Student: The target is a bacterial methyltransferase family protein, possibly a single domain of it. What kind of site does it offer our 77-residue minibinder?

Target sequence: MSFDEEYLQNKTRWTRPDERVVEWLEAVPAGRALDLGAGEGGNSFWLAQQGWNVTSVDFAPAAVQFIEEHSREKGYSIEAEVADALKYTGEGKFDLVLLSFVHFSKEERETLFSRLEKQLAEGGLLVYLGLVKTEDELPPGGLLEEFPSSEKVAEEMKTPPSLVVLNLGDQVRELPIGVAEGTYEAKTASVKARKGRG

Starting binder: SDREKMKEYIKKIAEENRQPPAVYEVLFNIAMIAHDNPDLSKEEVIEKAEELAEKNPEFKKVYEAIIEILKEKIKNE

Modelled complex:
Amino acid sequence: MSFDEEYLQNKTRWTRPDERVVEWLEAVPAGRALDLGAGEGGNSFWLAQQGWNVTSVDFAPAAVQFIEEHSREKGYSIEAEVADALKYTGEGKFDLVLLSFVHFSKEERETLFSRLEKQLAEGGLLVYLGLVKTEDELPPGGLLEEFPSSEKVAEEMKTPPSLVVLNLGDQVRELPIGVAEGTYEAKTASVKARKGRG
Amino acid sequence: SDREKMKEYIKKIAEENRQPPAVYEVLFNIAMIAHDNPDLSKEEVIEKAEELAEKNPEFKKVYEAIIEILKEKIKNE
């Protein structure tokens, strides 16, 4: 059975920010933000509206193109780049790094968090958003990706000694289906950490 | 391996179409049903995918959406 690209077109253009992003970041003074796994740009667009200078990174060229076009139309301060989040080495320090629904092995996440800590300015924030899936809910073939809880991710962030976990939690939230219009209820993990002592 | 090649193929398609991570998982599992059971008809693969959807309530709506796409494809043969 083949999966033709015409049948897999994204039917949901999710350009709204994540509710946890808004909740955790609306009172944070704007600066430079890195949005890793920017997707359709919902978080990037919201951050730009809040005054952030955003660098949006996604593996998909079509996602980056959409962000660029929409940002031009709206006058947003966003620079978009096609890159693998694991390999992104952009210059400068960020006041916020958002890692949004990009899923990796435990070892990949540990390497990534250590690298991102170096890219954060002092007092800068690392925010992680991801799906959660437990083994009791696994399909017979297993999972393609790891979907760790917020507690597991938070412990991994503490490996670089300069990151301090400020908030974490798992919650059921509505996420877009993607291949069809509408949403589904998804269990998600959220973690916010800061570089340096507070 | 054939499993790893399928994994890379699914990730490529989903990423090129800006699909969320749950779509990766569902596409992969349906593709593995077909791969592991080459003698099944397309309708039989869909039946197994529907069974899998019932066992995965968190992704059930994503399964249902992809299954509907596959049913539409079969109708347009």
């Amino acid at each position: 059975m083949s999966f033709d690209e015409e049948y897999l077109q994204n039917k949901t253009r999710w350009t709204r920010p994540d509710e946890r992003v808004v909740e955790w970041l609306e009172a944070v003074p704007a600066g430079r933000a890195l949005d890793l796994g920017a997707g359709e740009g919902g978080n990037s667009f919201w951050l730009a509206q809040q005054g952030w200078n955003v660098t949006s990174v996604d593996f998909a060229p079509a996602a980056v193109q959409f962000i660029e076009e929409h940002s031009r139309e709206k006058g947003y301060s966003i620079e978009a780049e096609v890159a693998d989040a694991l390999k992104y080495t952009g210059e400068g320090k960020f006041d916020l790094v958002l890692l949004s629904f990009v899923h990796f092995s435990k070892e990949e996440r540990e390497t990534l968090f250590s690298r991102l800590e170096k890219q954060l300015a002092e007092g800068g924030l690392l925010v992680y958003l991801g799906l959660v899936k437990t083994e009791d809910e696994l399909p017979p073939g297993g999972l393609l990706e790891e979907f760790p809880s917020s507690e597991k991710v938070a412990e991994e962030m503490k490996t670089p000694p300069s990151l301090v976990v400020l908030n974490l939690g798992d919650q059921v939230r509505e996420l877009p289906i993607g291949v069809a219009e509408g949403t589904y209820e998804a269990k998600t993990a959220s973690v916010k950490a800061r570089k340096g002592r507070g | 391996s054939d499993r790893e090649k399928m994994k890379e193929y699914i990730k490529k398609i989903a990423e090129e179409n800006r699909q969320p991570p749950a779509v990766y998982e569902v596409l992969f599992n349906i593709a593995m049903i077909a791969h592991d059971n080459p003698d099944l008809s397309k309708e039989e693969v869909i039946e197994k995918a529907e069974e899998l959807a019932e066992k995965n309530p968190e992704f059930k709506k994503v399964y249902e959406a992809i299954i509907e796409i596959l049913k539409e494809k079969i109708k347009n043969e």

Tutor: The site combines helices, strands and loops, with aromatic and aliphatic patches among many acidic side chains. Every structure and binding effect here is a prediction, not an experimental finding.

Student: The start is our first baseline. What does p.Lys7His + p.Ile13Phe + p.Glu15Arg do in binder helix 1 and the following loop?

Tutor: Computed binding goes down sharply. The original residues rest against target Leu144, Leu8 and Phe59, respectively. The variant cannot be placed reliably, so its contacts offer no explanation.

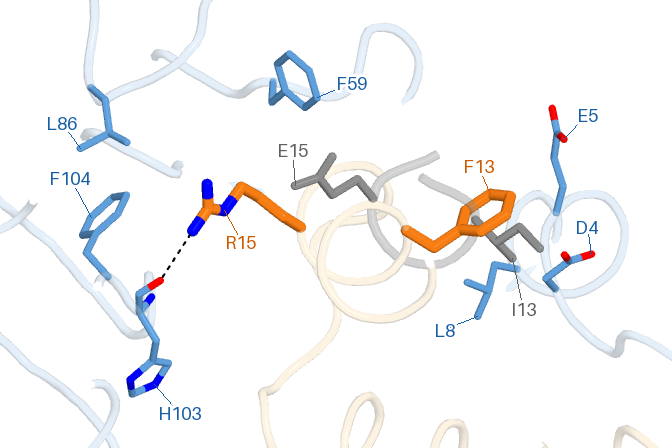
Mutations p.Glu15Arg + p.Ile13Phe, with old side chains gray, new ones orange, and target residues including Leu8 and Phe59 blue. Dashes in these pictures mark polar contacts in a single prediction; the description keeps to bonds found in a majority of the models.

Student: And p.Glu15Arg + p.Glu16Ser, both in that loop?

Tutor: The modelled interface improves, making this the baseline. In a shifted pose, residue 15 leaves target Phe59 to form salt bridges with target Asp84 and Glu108 and lie against Leu86 and Phe104. Binder Glu16 sits near target Glu5, whereas Ser16 hydrogen-bonds to target Asp58. Shedding acids near an acidic surface plausibly helps, though neither mutation is isolated.

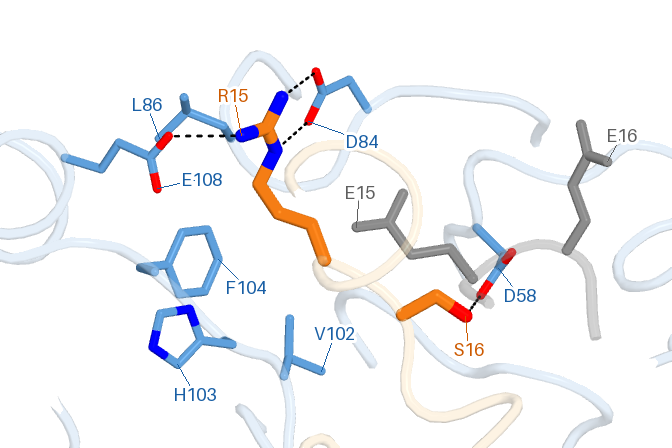
Mutations p.Glu15Arg + p.Glu16Ser by target Asp58, Asp84 and Glu108, with the old binder overlaid on the new pose.

Student: What about the loop mutations p.Arg15Glu + p.Arg18Gly + p.Asn56Ser?

Tutor: They are predicted to be deleterious. The pose shifts, and Glu15 returns to target Phe59 without the salt bridges. Gly18 gives up the bridge to target Glu40, making a backbone hydrogen bond to target Asn10. Binder position 56 stays peripheral. The lost charge pairs may be the cost.

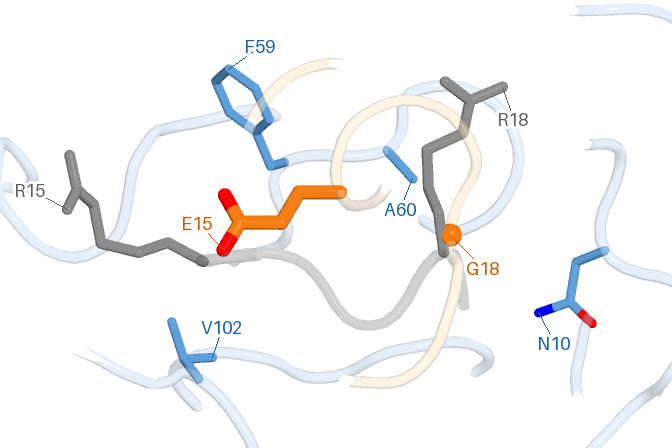
Mutations p.Arg15Glu + p.Arg18Gly by target Asn10 and Phe59, with the old binder overlaid on the new pose.

Student: How does p.Pro20Trp + p.Leu70Trp fare, in the first loop and helix 4?

Tutor: Computed binding goes down. Residue 20 moves from target Ile177 and Gly178 to Trp14 and Pro176, while residue 70 loosens against target Tyr7. Binder Asn17 loses hydrogen bonds to the target backbone at Gly37, Gly39 and Ser100, suggesting that added bulk disturbs the loop.

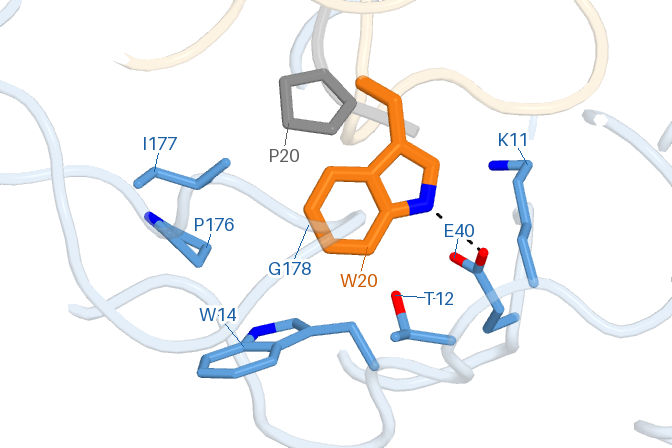
Mutation p.Pro20Trp with target Trp14, Pro176 and Ile177.

Student: And p.Leu27Tyr + p.Ile69Val, in helices 2 and 4?

Tutor: This step is predicted to be neutral, so the baseline stays. Tyr27 retains contact with target Phe3, hydrogen-bonds to its backbone and reaches target Tyr7. The shorter Val69 loses target Val179, perhaps cancelling that gain.

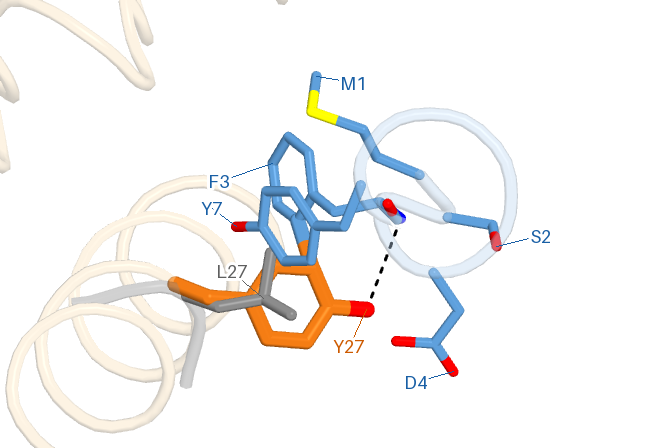
Mutation p.Leu27Tyr with target Phe3 and Tyr7.

Student: What follows from p.Ser16Asp + p.Glu58Leu, in the first loop and helix 4?

Tutor: The modelled interface deteriorates badly. The pose shifts, and Asp16 loses serine's hydrogen bond to target Asp58, which may repel it. Leu58 lies against target Glu137 but cannot reproduce glutamate's salt bridge to target Lys133 or hydrogen bond to the Lys187 backbone.

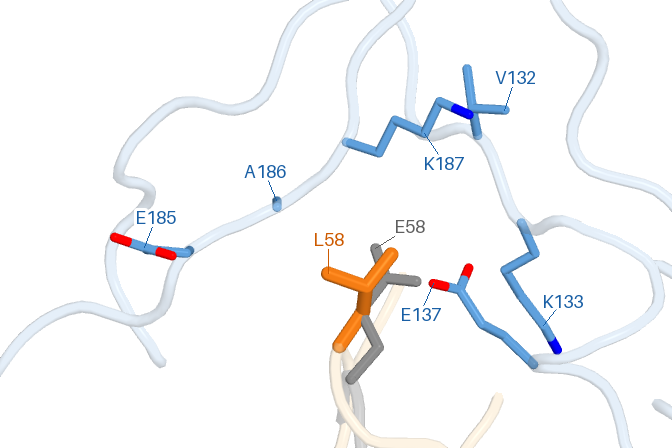
Mutation p.Glu58Leu with target Lys133, Glu137 and Lys187.

Student: How about p.Arg15Glu + p.Asn56Asp + p.Ile69Leu?

Tutor: Computed binding goes up, and all three enter the baseline. Where Asn56 only grazes target Pro139, Asp56 pairs with target Lys133. Leu69 keeps target Val179 and adds target Lys11. Glu15 swaps salt bridges for like-charge proximity to target Asp84 and Glu108, so the other changes may be compensating for it.

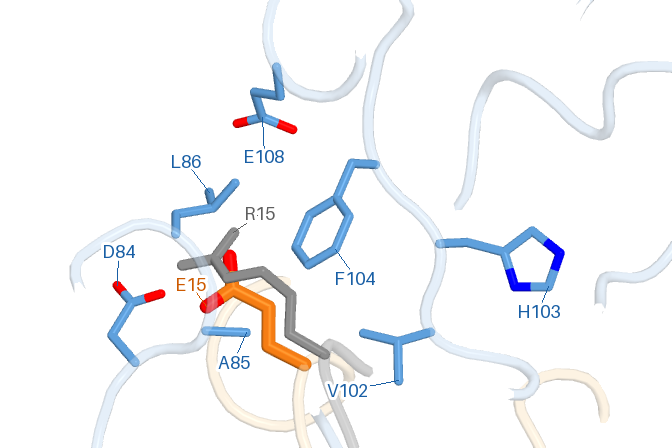
Mutation p.Arg15Glu with target Asp84 and Glu108.

Student: And p.Ser16Glu + p.Tyr24Arg + p.Glu58Gln?

Tutor: That is predicted to be strongly deleterious. In a shifted pose, Glu16 loses the bond to target Asp58, and Arg24, in helix 2, loses tyrosine's contact with target Leu8. Gln58 drops the salt bridge but hydrogen-bonds to the target backbone at Val132 and Lys187. An acid at binder position 16 is again a suspect.

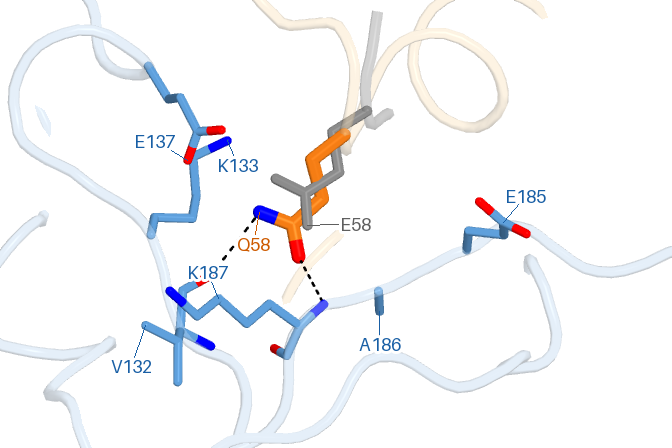
Mutation p.Glu58Gln with target Val132, Lys133 and Lys187.

Student: What does p.Asn17Ile + p.Glu58Asp do?

Tutor: Computed binding goes down steeply. The binder adopts a different pose. Asn17 hydrogen-bonds to the target backbone at Gly37 and Ser100, which isoleucine's side chain cannot do, and Ile17 finds no lasting partner. Asp58 of the binder loses target Lys133 and Lys187. Either loss could matter.

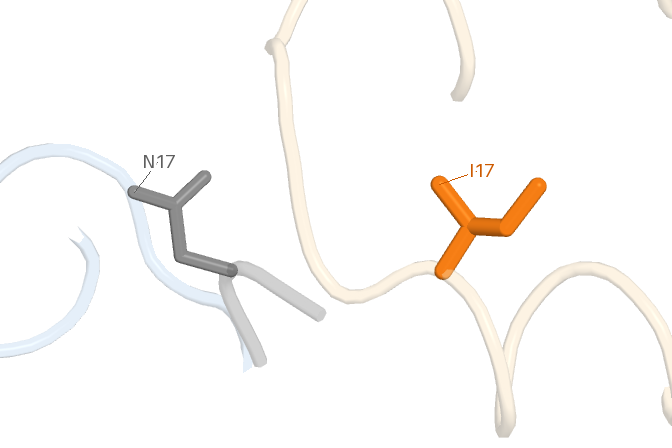
Mutation p.Asn17Ile, with the old binder overlaid on the new pose and no target residue near enough to draw.

Student: And p.Glu58Ile + p.Leu70Trp, both in helix 4?

Tutor: The modelled interface deteriorates greatly. Ile58 touches target Lys133, Glu137 and Ala186 without glutamate's polar bonds, while residue 70 trades target Met1 and Tyr7 for Phe3. This fits a need for hydrogen bonding at binder position 58, although Trp70 also appears in an earlier losing step.

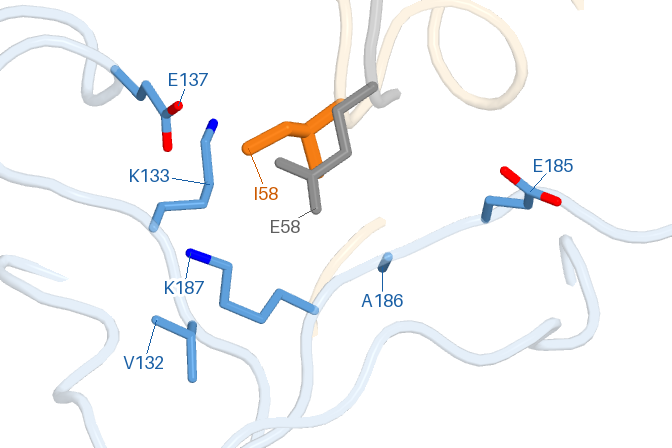
Mutation p.Glu58Ile with target Lys133, Glu137 and Ala186.

Student: What about p.Ala34Gly + p.Lys42Arg + p.Lys73Asn, across helices 2 to 4?

Tutor: Computed binding is essentially unchanged, and none is kept. Binder residues 34 and 42 let go of target Met1, suggesting those contacts matter little. Asn73 replaces a salt bridge to target Glu6 with a hydrogen bond to target Tyr7.

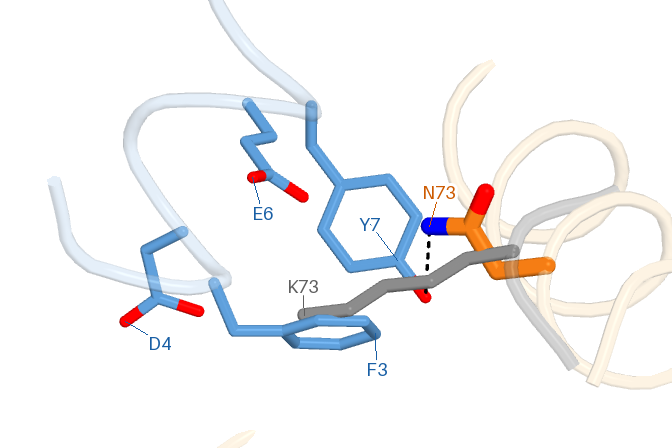
Mutation p.Lys73Asn with target Glu6 and Tyr7.

Student: And p.Asn17Gln + p.Glu25Lys + p.Phe59Ser?

Tutor: The prediction is strongly deleterious, with no dependable pose. In the baseline, Asn17 bonds to the target backbone, Glu25 in helix 2 does likewise at target Leu143 and Leu144, and binder Phe59 in helix 4 nestles against target Leu131, Lys133 and Tyr184. Disrupting any of these could be responsible.

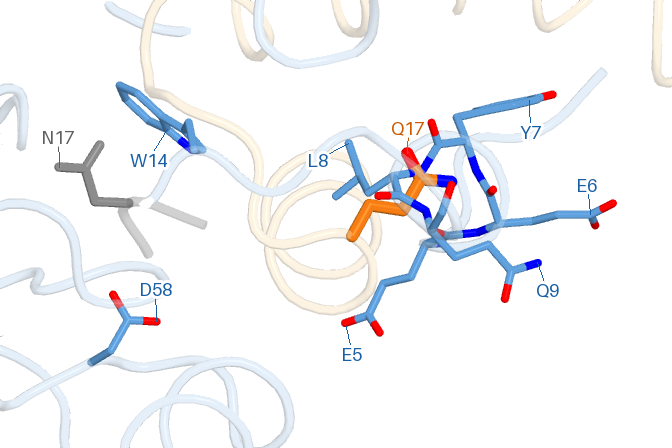
Mutation p.Asn17Gln by target Leu8, Trp14 and Asp58, with the variant overlaid on the earlier pose.

Student: How does p.Glu15Arg + p.Glu58Gln fare?

Tutor: It is predicted to be beneficial and becomes the baseline. Arg15 turns likely repulsion back into salt bridges with target Asp84 and Glu108, and touches Leu86, Val102 and Phe104 there. Gln58 loses the bridge to target Lys133, but keeps its bond to the target Lys187 backbone and adds one at Val132. Binder Asp56 still pairs with that lysine, perhaps making a charge at 58 dispensable.

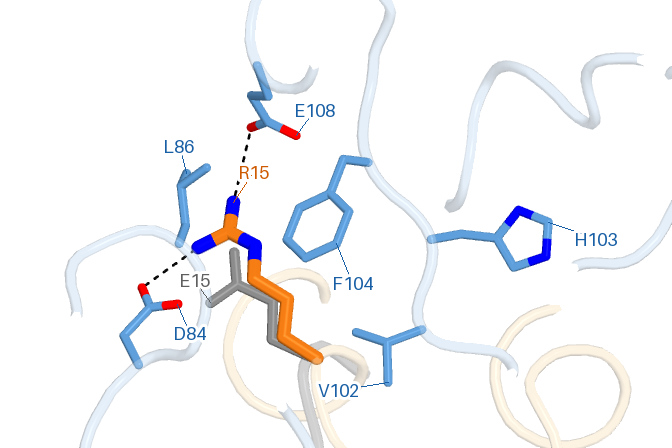
Mutation p.Glu15Arg with target Asp84, Phe104 and Glu108.

Student: What of p.Lys12Met + p.Tyr24Trp + p.Lys61Ile, in helices 1, 2 and 4?

Tutor: Computed binding goes far down. Met12 loses target Phe59, and Ile61 exchanges target Tyr184 for Ala180. Trp24 reaches target Leu131 and Phe147, where tyrosine makes only glancing contacts elsewhere. The pose shifts and binder Lys7 and Lys11 lose target Leu143, so the new packing may come at helix 1's expense.

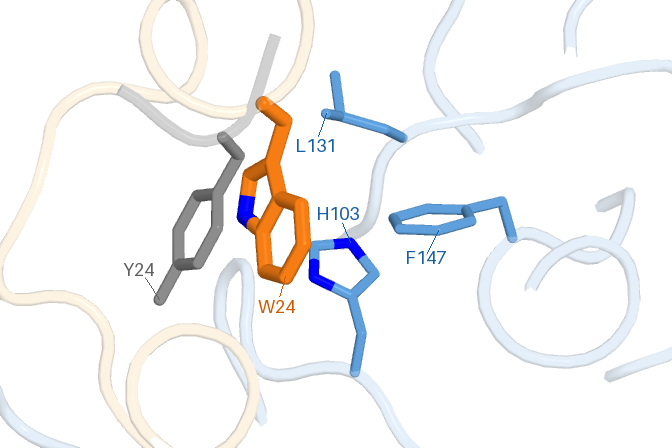
Mutation p.Tyr24Trp by target His103, Leu131 and Phe147, with the old binder overlaid on the new pose.

Student: And p.Ile10Leu + p.Lys61Met, in helices 1 and 4?

Tutor: The modelled interface holds about level, so the baseline stands. Leu10 preserves contact with target Leu143 and adds Phe3; Met61 preserves target Tyr184 and adds Ile177. The extra packing brings no clear predicted gain.

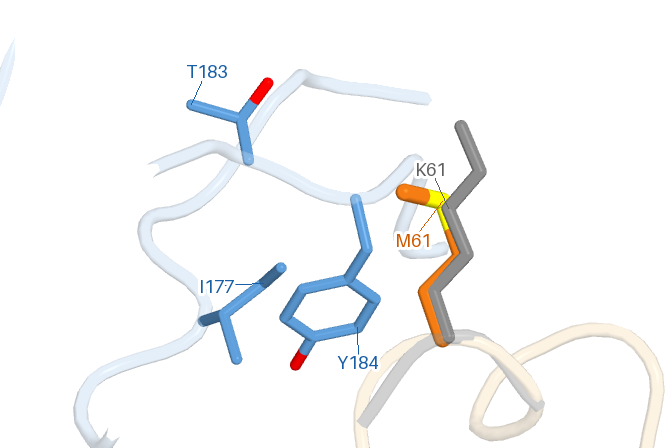
Mutation p.Lys61Met with target Ile177 and Tyr184.

Student: Which design is best overall?

Tutor: The one carrying p.Glu15Arg + p.Glu16Ser + p.Asn56Asp + p.Glu58Gln + p.Ile69Leu. Its interface is confidently modelled, and its predicted binding is far better than the start's.

Final binder: SDREKMKEYIKKIARSNRQPPAVYEVLFNIAMIAHDNPDLSKEEVIEKAEELAEKDPQFKKVYEAIIELLKEKIKNE

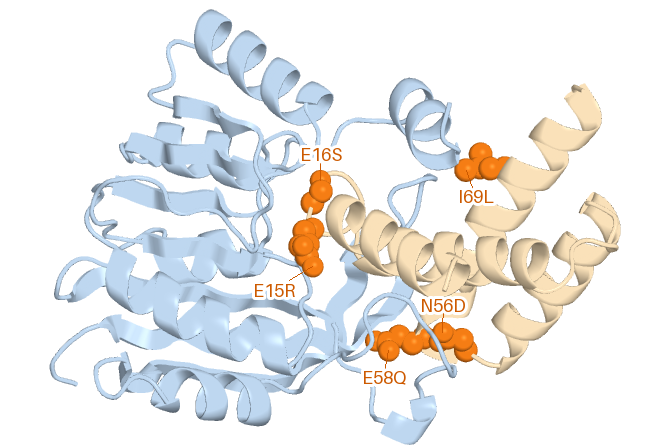
The final complex, with the target pale blue, the binder pale orange and side chains that differ from the start as orange spheres.

Student: So what does this target want from a binder?

Tutor: Since mutations come in groups, individual preferences are inferences. In the binder's first loop, the predictions favor arginine at 15 facing target Asp84 and Glu108, a small neutral hydrogen-bonder at 16, and asparagine at 17 reaching the target backbone. Further along, they favor an acid at 56 for target Lys133, glutamine or glutamate at 58 for backbone bonds, and leucine at 69 against target Val179.

They also favor retaining binder Arg18, Pro20, Tyr24, Glu25 and Phe59, while positions 10, 27, 34, 42 and 73 tolerate the changes tried. They disfavor combinations that put an acid at 16, an aliphatic side chain at 17 or 58, or tryptophan at 20, 24 or 70.